The nanobody covered the open beta-sheet face of the iron-sulfur cluster assembly protein CyaY from Moritella, where exposed isoleucines and a tryptophan lay between an acidic edge and a polar loop. All structures and binding outcomes described here were inferred by computation, and none was measured.

Target sequence: MTDSEFHQQVDELLISFEEIIDDSDVELDYENSNSILTLYCRDGSQIILNKQTPLHQIWVATKTNGHHFELIHDVWVDNRTQQVLSAVLTDAVKNQGGENVSF

Starting nanobody sequence: EVQLVESGGGLVQPGGSLRLSCAASGRTSGTYMKGWYRQAPGKGRELVAGIFVVNDDTGYADSVKGRFTISRDNAKNTLYLQMNSLRPEDTAVYYCAFLTVSPDRYTRGVKVYWGQGTLVTVSS

Predicted structure:
Amino acid sequence: MTDSEFHQQVDELLISFEEIIDDSDVELDYENSNSILTLYCRDGSQIILNKQTPLHQIWVATKTNGHHFELIHDVWVDNRTQQVLSAVLTDAVKNQGGENVSF
Amino acid sequence: EVQLVESGGGLVQPGGSLRLSCAASGRTSGTYMKGWYRQAPGKGRELVAGIFVVNDDTGYADSVKGRFTISRDNAKNTLYLQMNSLRPEDTAVYYCAFLTVSPDRYTRGVKVYWGQGTLVTVSS
Repeated sequence: MTDSEFHQQVDELLISFEEIIDDSDVELDYENSNSILTLYCRDGSQIILNKQTPLHQIWVATKTNGHHFELIHDVWVDNRTQQVLSAVLTDAVKNQGGENVSF
Repeated sequence: EVQLVESGGGLVQPGGSLRLSCAASGRTSGTYMKGWYRQAPGKGRELVAGIFVVNDDTGYADSVKGRFTISRDNAKNTLYLQMNSLRPEDTAVYYCAFLTVSPDRYTRGVKVYWGQGTLVTVSS
């Protein structure tokens, strides 16, 4: 995967997450700047997604964990735990504020 | 307000080792990731290694995997980079960084605090 392909896929992915939040009734604010998407959860904690272009990875910090996701067969997977990015975000938003959002 | 001071840079032969230190002072609340970046002459600053504050999970650029180790000492408020098997292409100014987010939901954004940098030169 080229750096350009990585940029395009991650940008589209982050936009899709923002659109999912925008279309929902949940109390979940976000900010995207400088290749960092920050979710502001109801309990006052954050979930932070960092685009790491030189590694072709998305680094995600939740209240309880840090994750490194890479693209494997069109799915973003944490190479240590085999967890899927969409599921990790869905669980983290629920755990950090009780909101149900399927990413 | 975080202040970061790097040390440990220097001149070393290929195959050698160096240990960089980053002493942190000031208010570190809201730091979610700490990292080492490097900048070679005429190039942009790039991530070398990062560590998540919450669980100490680490990540490395492919160019340094197996050779560099990031760690921290919470008692000394210090971040380290152990660099082994150094190569001439590792020559750069190395910066430590703390990536912070405000716990106050009315103050938004991520702020990156940088040190002044320490020069590493790998040359015979």

Numbering runs sequentially along each chain and follows no antibody scheme. At the start, binder Y32 in CDR1 lay on target I48, N50 and A61, while binder M33, L47 and F52 gathered around target W59. CDR2 also reached the target loop at T64 and N65, and CDR3 extended from target Q46 toward D29 and E31. This design was the first reference, meaning the best design so far, from which each step was made and against which it was judged.

In step 1, G50F in CDR2 was predicted to bind worse. The glycine had only grazed target W59, whereas the phenylalanine rested against target W59 and H68. Binder D57 gained a hydrogen bond to target H68 but lost its packing against target R80. The ring may have disturbed its neighbours by more than its added contact was worth.

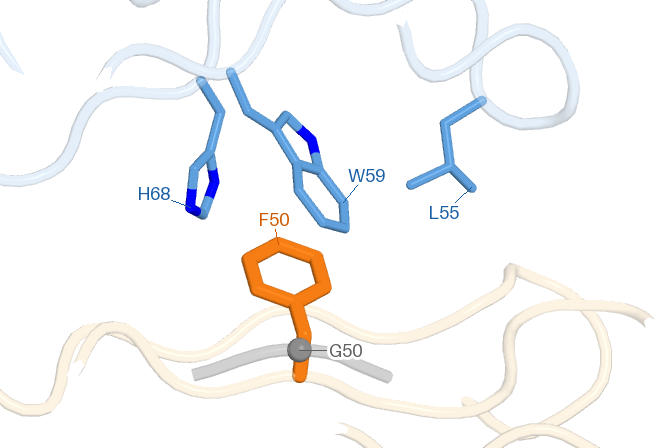
G50F beside target L55, W59 and H68, with the old side chain in gray, the new one in orange and target residues in blue. Here and below, any dashes link polar atoms that lie close in one sampled model; the text follows the consensus of the predictions, so the two can differ.

Step 2 combined F52R and V54I in CDR2 with P103S in CDR3, and was strongly disfavored by the calculation. The variant could not be placed reliably on the target. Binder F52 had spanned target W59, V60, A61, G66, H67 and H68, so exchanging that ring for a flexible, charged chain was a likely cause, although the replacements were not separated.

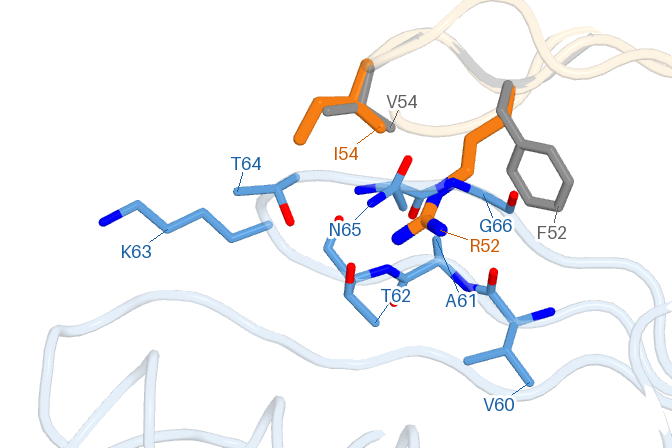
F52R and V54I, laid onto the reference pose, near target V60 through G66.

Step 3, G59T in CDR2, was far inferior by the score. The binder glycine had made only slight contact with target W59 and H68, and the threonine variant had no dependable pose. A branched side chain may not have fitted there, or the backbone may have needed glycine's flexibility.

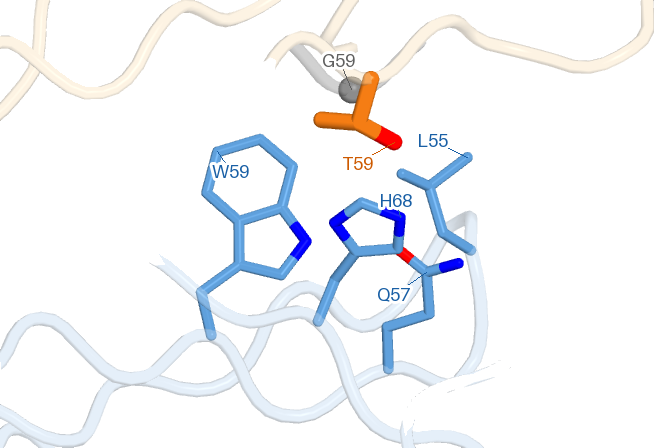
G59T near target L55, Q57, W59 and H68.

In step 4, N55D in CDR2 was predicted to boost binding, and it entered the reference. Both side chains lay against target N65, but the hydrogen bond moved from that residue to the backbone of target G66. A carboxylate is a good acceptor for a backbone NH, which may have outweighed two losses: the contact of binder F52 with target H67, and the backbone hydrogen bond from binder G109 to target E31.

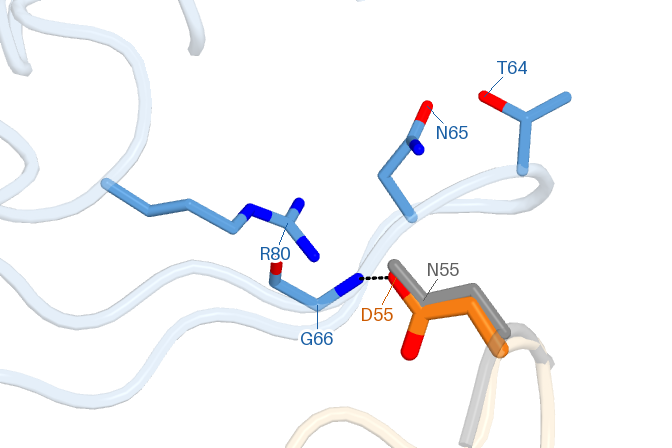
N55D with target T64, N65, G66 and R80.

Step 5, P103V in CDR3, left predicted binding about the same and was not kept. Proline and valine alike only brushed target Q46, suggesting that this position contributed little to the interface.

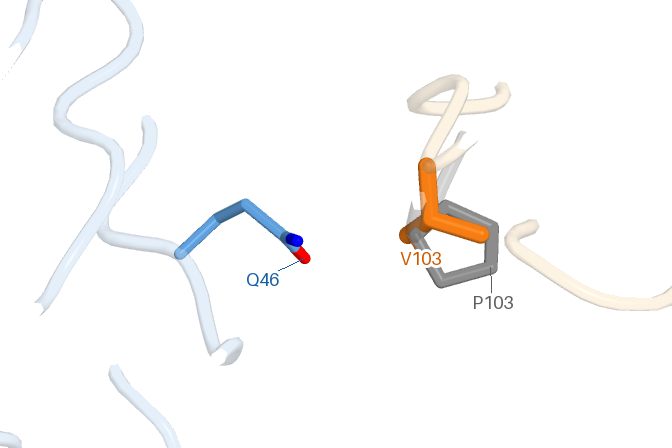
P103V next to target Q46.

Step 6, Y32G in CDR1, was predicted to diminish binding. The tyrosine had covered target I48 and N50 and hydrogen-bonded to the latter, while glycine scarcely reached I48. Binder M33 picked up contact with both residues, and binder L99 with target I36, but these adjustments apparently could not make up for the missing ring.

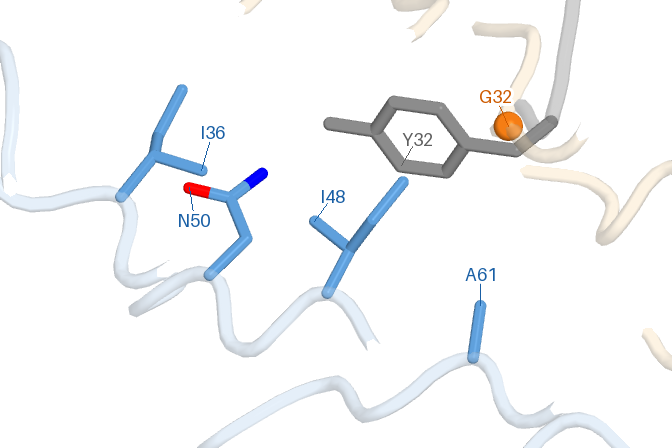
Y32G over target I36, I48, N50 and A61.

Step 7 made one replacement in each CDR, Y32V, V54Q and L99I, and was predicted to bind far worse. Binder V32 lost the tyrosine's contacts and only skimmed target A61. Binder Q54 stayed on target T64, left N65 and hydrogen-bonded to the T62 backbone, while binder position 99 remained marginal to target N50. New contacts from binder M33, E46 and D55 did not rescue the design. Losing the ring again plausibly hurt, but its share of the damage could not be isolated.

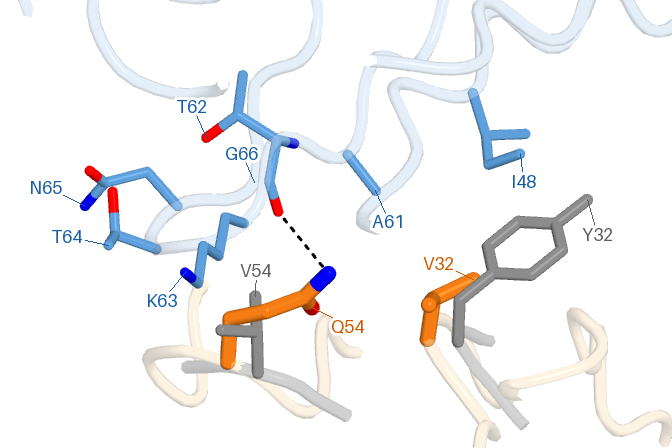
V54Q and Y32V with target I48 and A61 through G66.

In step 8, M33I in CDR1 was favored by the calculation and was carried forward alongside N55D. Isoleucine sat against target W59, as methionine had. Elsewhere, the backbone of binder T58 gained a hydrogen bond to target H68, and that of binder G109 regained its bond to target E31. The stiffer, branched side chain may have seated the binder better while preserving the hydrophobic contact.

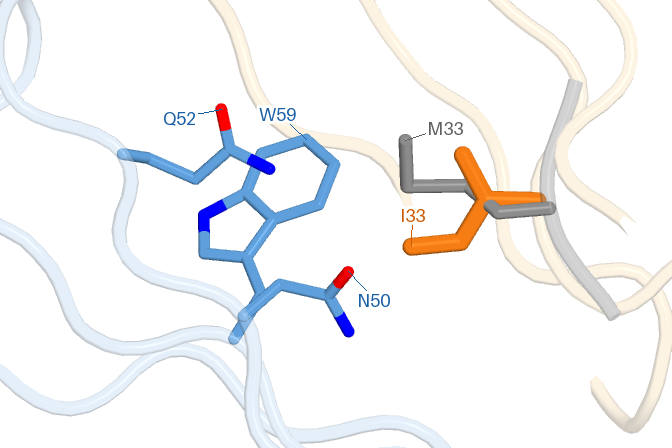
M33I beside target N50, Q52 and W59.

Step 9, P103E, was level with the reference by the score and was set aside. The glutamate lightly touched target G44 and Q46, little more than proline had done, and its charge found no partner.

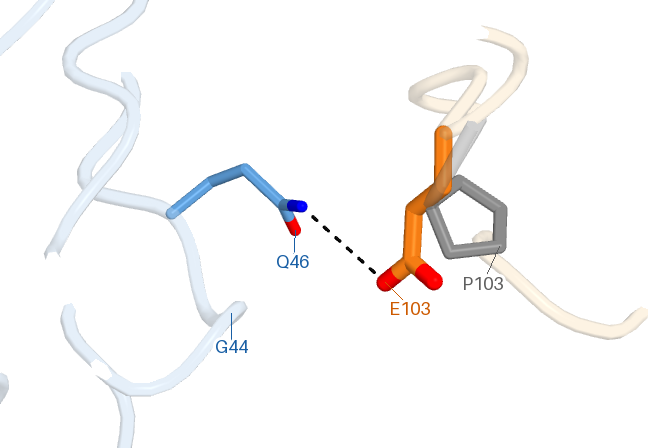
P103E near target G44 and Q46.

Step 10 joined Y32H, F52Y and D55W, and was predicted to diminish binding sharply. No trustworthy complex emerged. All three positions had been engaged: binder Y32 on target I48, N50 and A61, binder F52 on the patch around target W59, and binder D55 at the target G66 backbone. A more polar ring, a hydroxyl in a snug site or a bulky indole in place of an acceptor could each have been responsible.

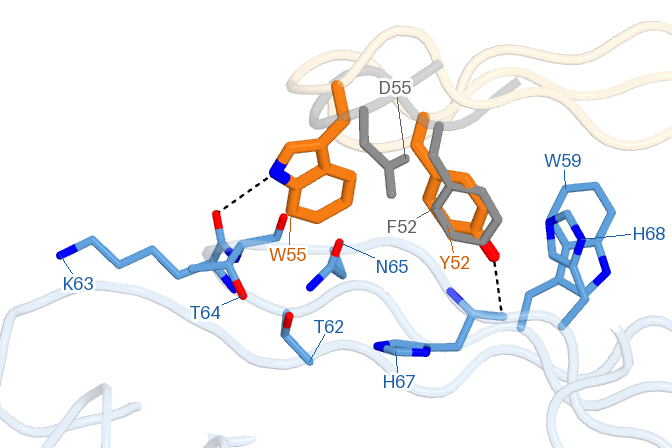
F52Y and D55W with target W59, T62 through N65, H67 and H68.

Step 11 brought together Y32F, P103E and V110N, was predicted to bind better, and became the reference. Binder F32 gave up the hydrogen bond to target N50 and the contact with A61, but lay across target I36, I48 and N50. In CDR3, V110 had simply rested on target I36. The asparagine kept that contact, leaned on target E31, and hydrogen-bonded to the side chains of target S33 and T38 and the backbones of S33 and I36. Its own backbone bonded to target E31 and N34.

Meanwhile, binder V101 shifted from target Q46 to T38, binder G109 lost its bond to target Y40, and binder E103 stayed peripheral. An amide can both donate and accept hydrogen bonds, so the network at this polar edge was an attractive explanation, but neither V110N nor Y32F was tested alone.

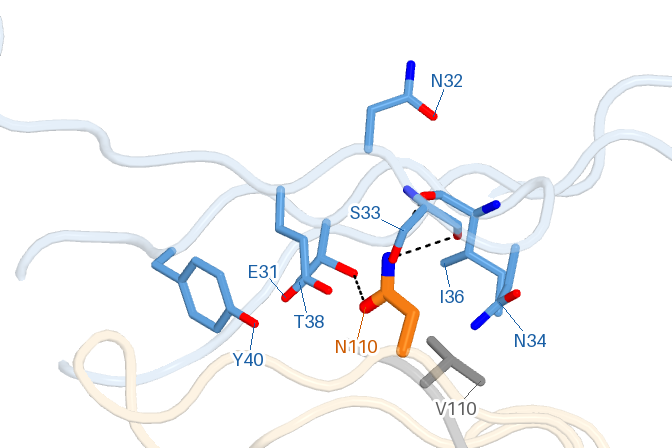
V110N among target E31, S33, N34, I36 and T38.

In step 12, K111T in CDR3 made no appreciable difference to the calculation, so the reference stood. Lysine had glanced off target N34 and I36, and threonine off N34 alone. Binder N110 stopped packing against target E31 at no evident cost.

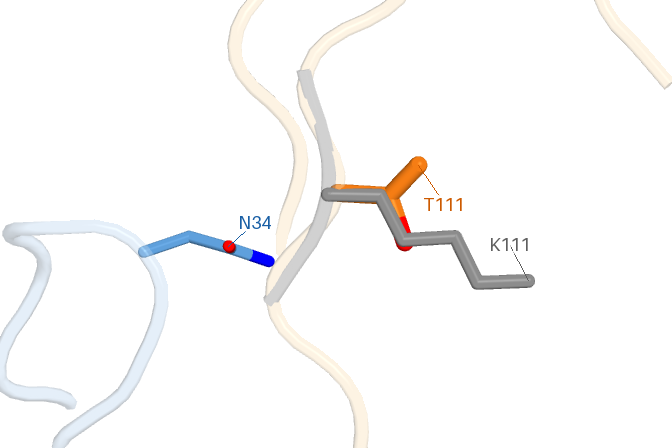
K111T next to target N34.

Step 13, G109S in CDR3, was predicted to bind about as well as the reference and was not adopted. The serine made only faint contact with target Y40. Binder positions 109 and 110 both lost their backbone bonds to target E31, and N110 its packing there, while the backbone of binder S102 gained a bond to target Y40. The exchange seemed roughly even.

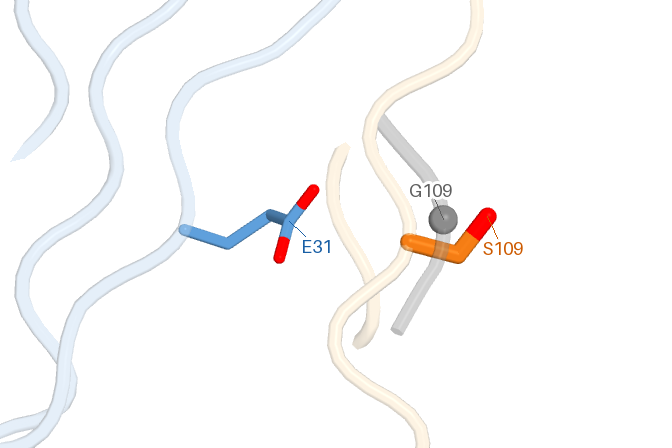
G109S beside target E31.

Step 14, T107Y in CDR3, was neither favored nor disfavored, and was dropped. Neither side chain held a lasting contact with the target, so the added ring apparently had nothing to lie against.

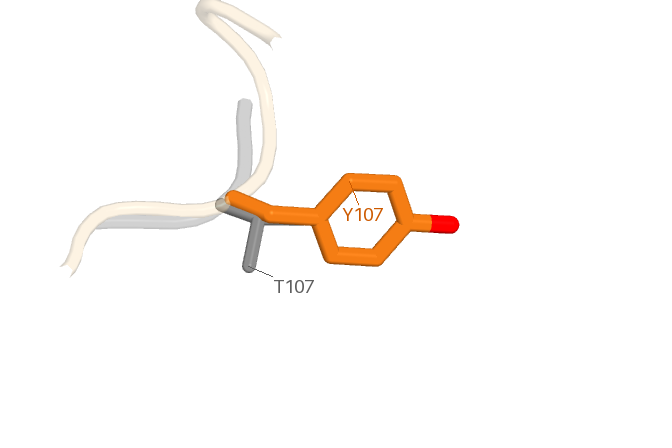
T107Y, with no target residue close enough to be drawn.

Step 15 combined Y106D, G109S and K111T and was superior by the score, so all three passed into the reference. Binder position 106 had no stable target contact before or after. Binder S109 and T111 touched the target only lightly, and the trade of contacts at target E31 for a bond to Y40 recurred, now with binder R108 also packing against target D29. Since G109S and K111T had each been neutral alone, the gain pointed to Y106D or to the combination. An effect on loop shape was possible, but the contacts did not settle it.

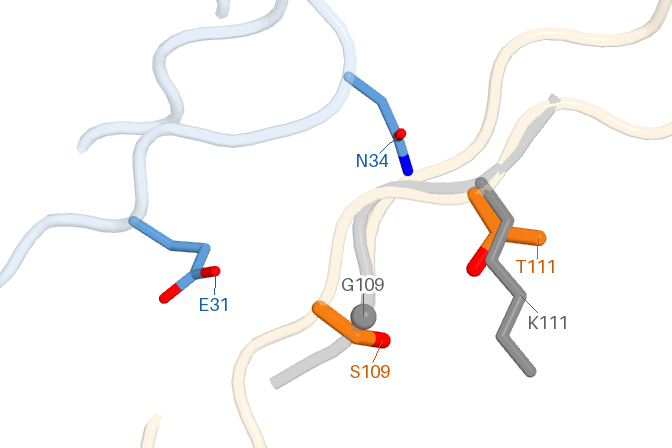
G109S and K111T near target E31 and N34.

Step 16, comprising F52S, D104Y and T111V, was heavily disfavored by the calculation and gave no credible bound arrangement. Binder D104 and T111 had only fringed target Y40 and N34, respectively, whereas binder F52 had covered target W59, V60, A61, G66 and H68. A small, polar serine could hardly fill that space, making it the leading suspect, though an unproven one.

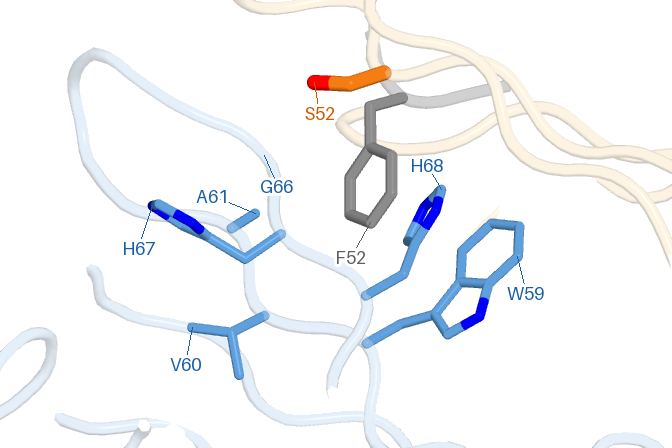
F52S with target W59, V60, A61, G66, H67 and H68.

In step 17, E103H left predicted binding essentially unchanged and was not retained. Glutamate had skirted target Y40, G44 and Q46, and histidine remained just as loosely associated with Y40 and Q46, consistent with a tolerant position at the rim.

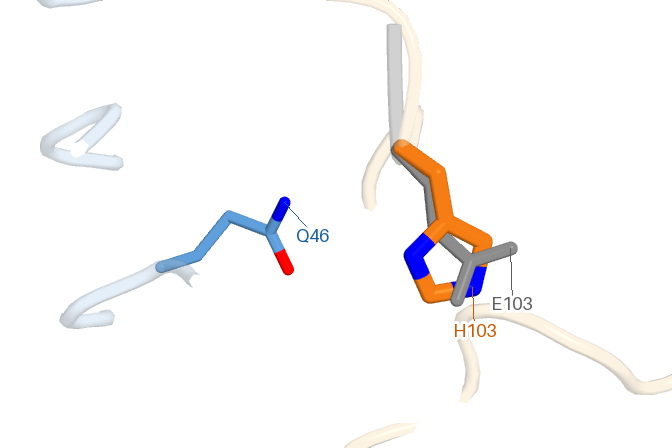
E103H next to target Q46.

The best design overall was the reference from step 15, which carried Y32F, M33I, N55D, P103E, Y106D, G109S, V110N and K111T. It was predicted to bind far better than the starting nanobody, and its interface was modelled with confidence.

Final nanobody sequence: EVQLVESGGGLVQPGGSLRLSCAASGRTSGTFIKGWYRQAPGKGRELVAGIFVVDDDTGYADSVKGRFTISRDNAKNTLYLQMNSLRPEDTAVYYCAFLTVSEDRDTRSNTVYWGQGTLVTVSS

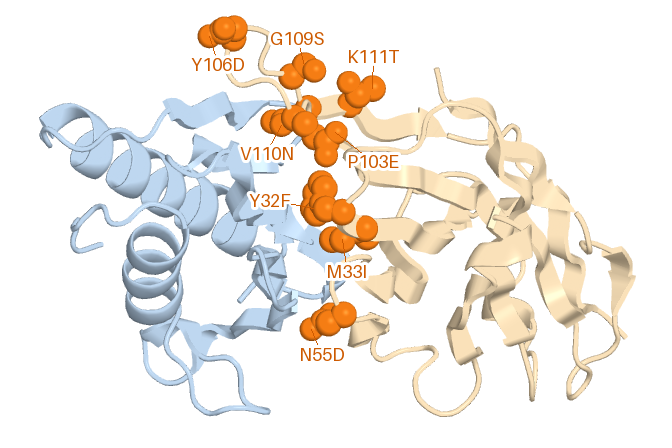
The whole final complex, with the target in pale blue, the binder in pale orange and the side chains that differ from the start as orange spheres.

Against this target, the predictions favored a hydrophobic centre. It consisted of an aromatic ring at binder position 32 over target I36, I48, N50 and A61, phenylalanine at binder position 52 on the patch around target W59 and H68, and binder I33 and framework L47 against that same tryptophan. Binder V54 and V101 added compact nonpolar contacts on either side.

Around that centre, they favored well-matched polar groups. On one flank, binder D55 bonded to the target G66 backbone, and binder D57 paired with target R80 and H68. On the other, binder N110 bonded to target S33, T38 and the nearby backbone. Two arginines that were never replaced met the acidic edge in the final model, with binder R105 forming salt bridges to target E27 and D29, and binder R108 lying along target D29, E31 and Y40.

The calculation was largely indifferent to the single replacements at binder positions 103, 107, 109 and 111. It argued against removing the ring at binder position 32 and against the larger residues tried at binder G50 and G59. Every design that replaced binder F52, even with tyrosine, was predicted to bind far worse, and although each carried other replacements too, keeping that phenylalanine was the choice the predictions best supported.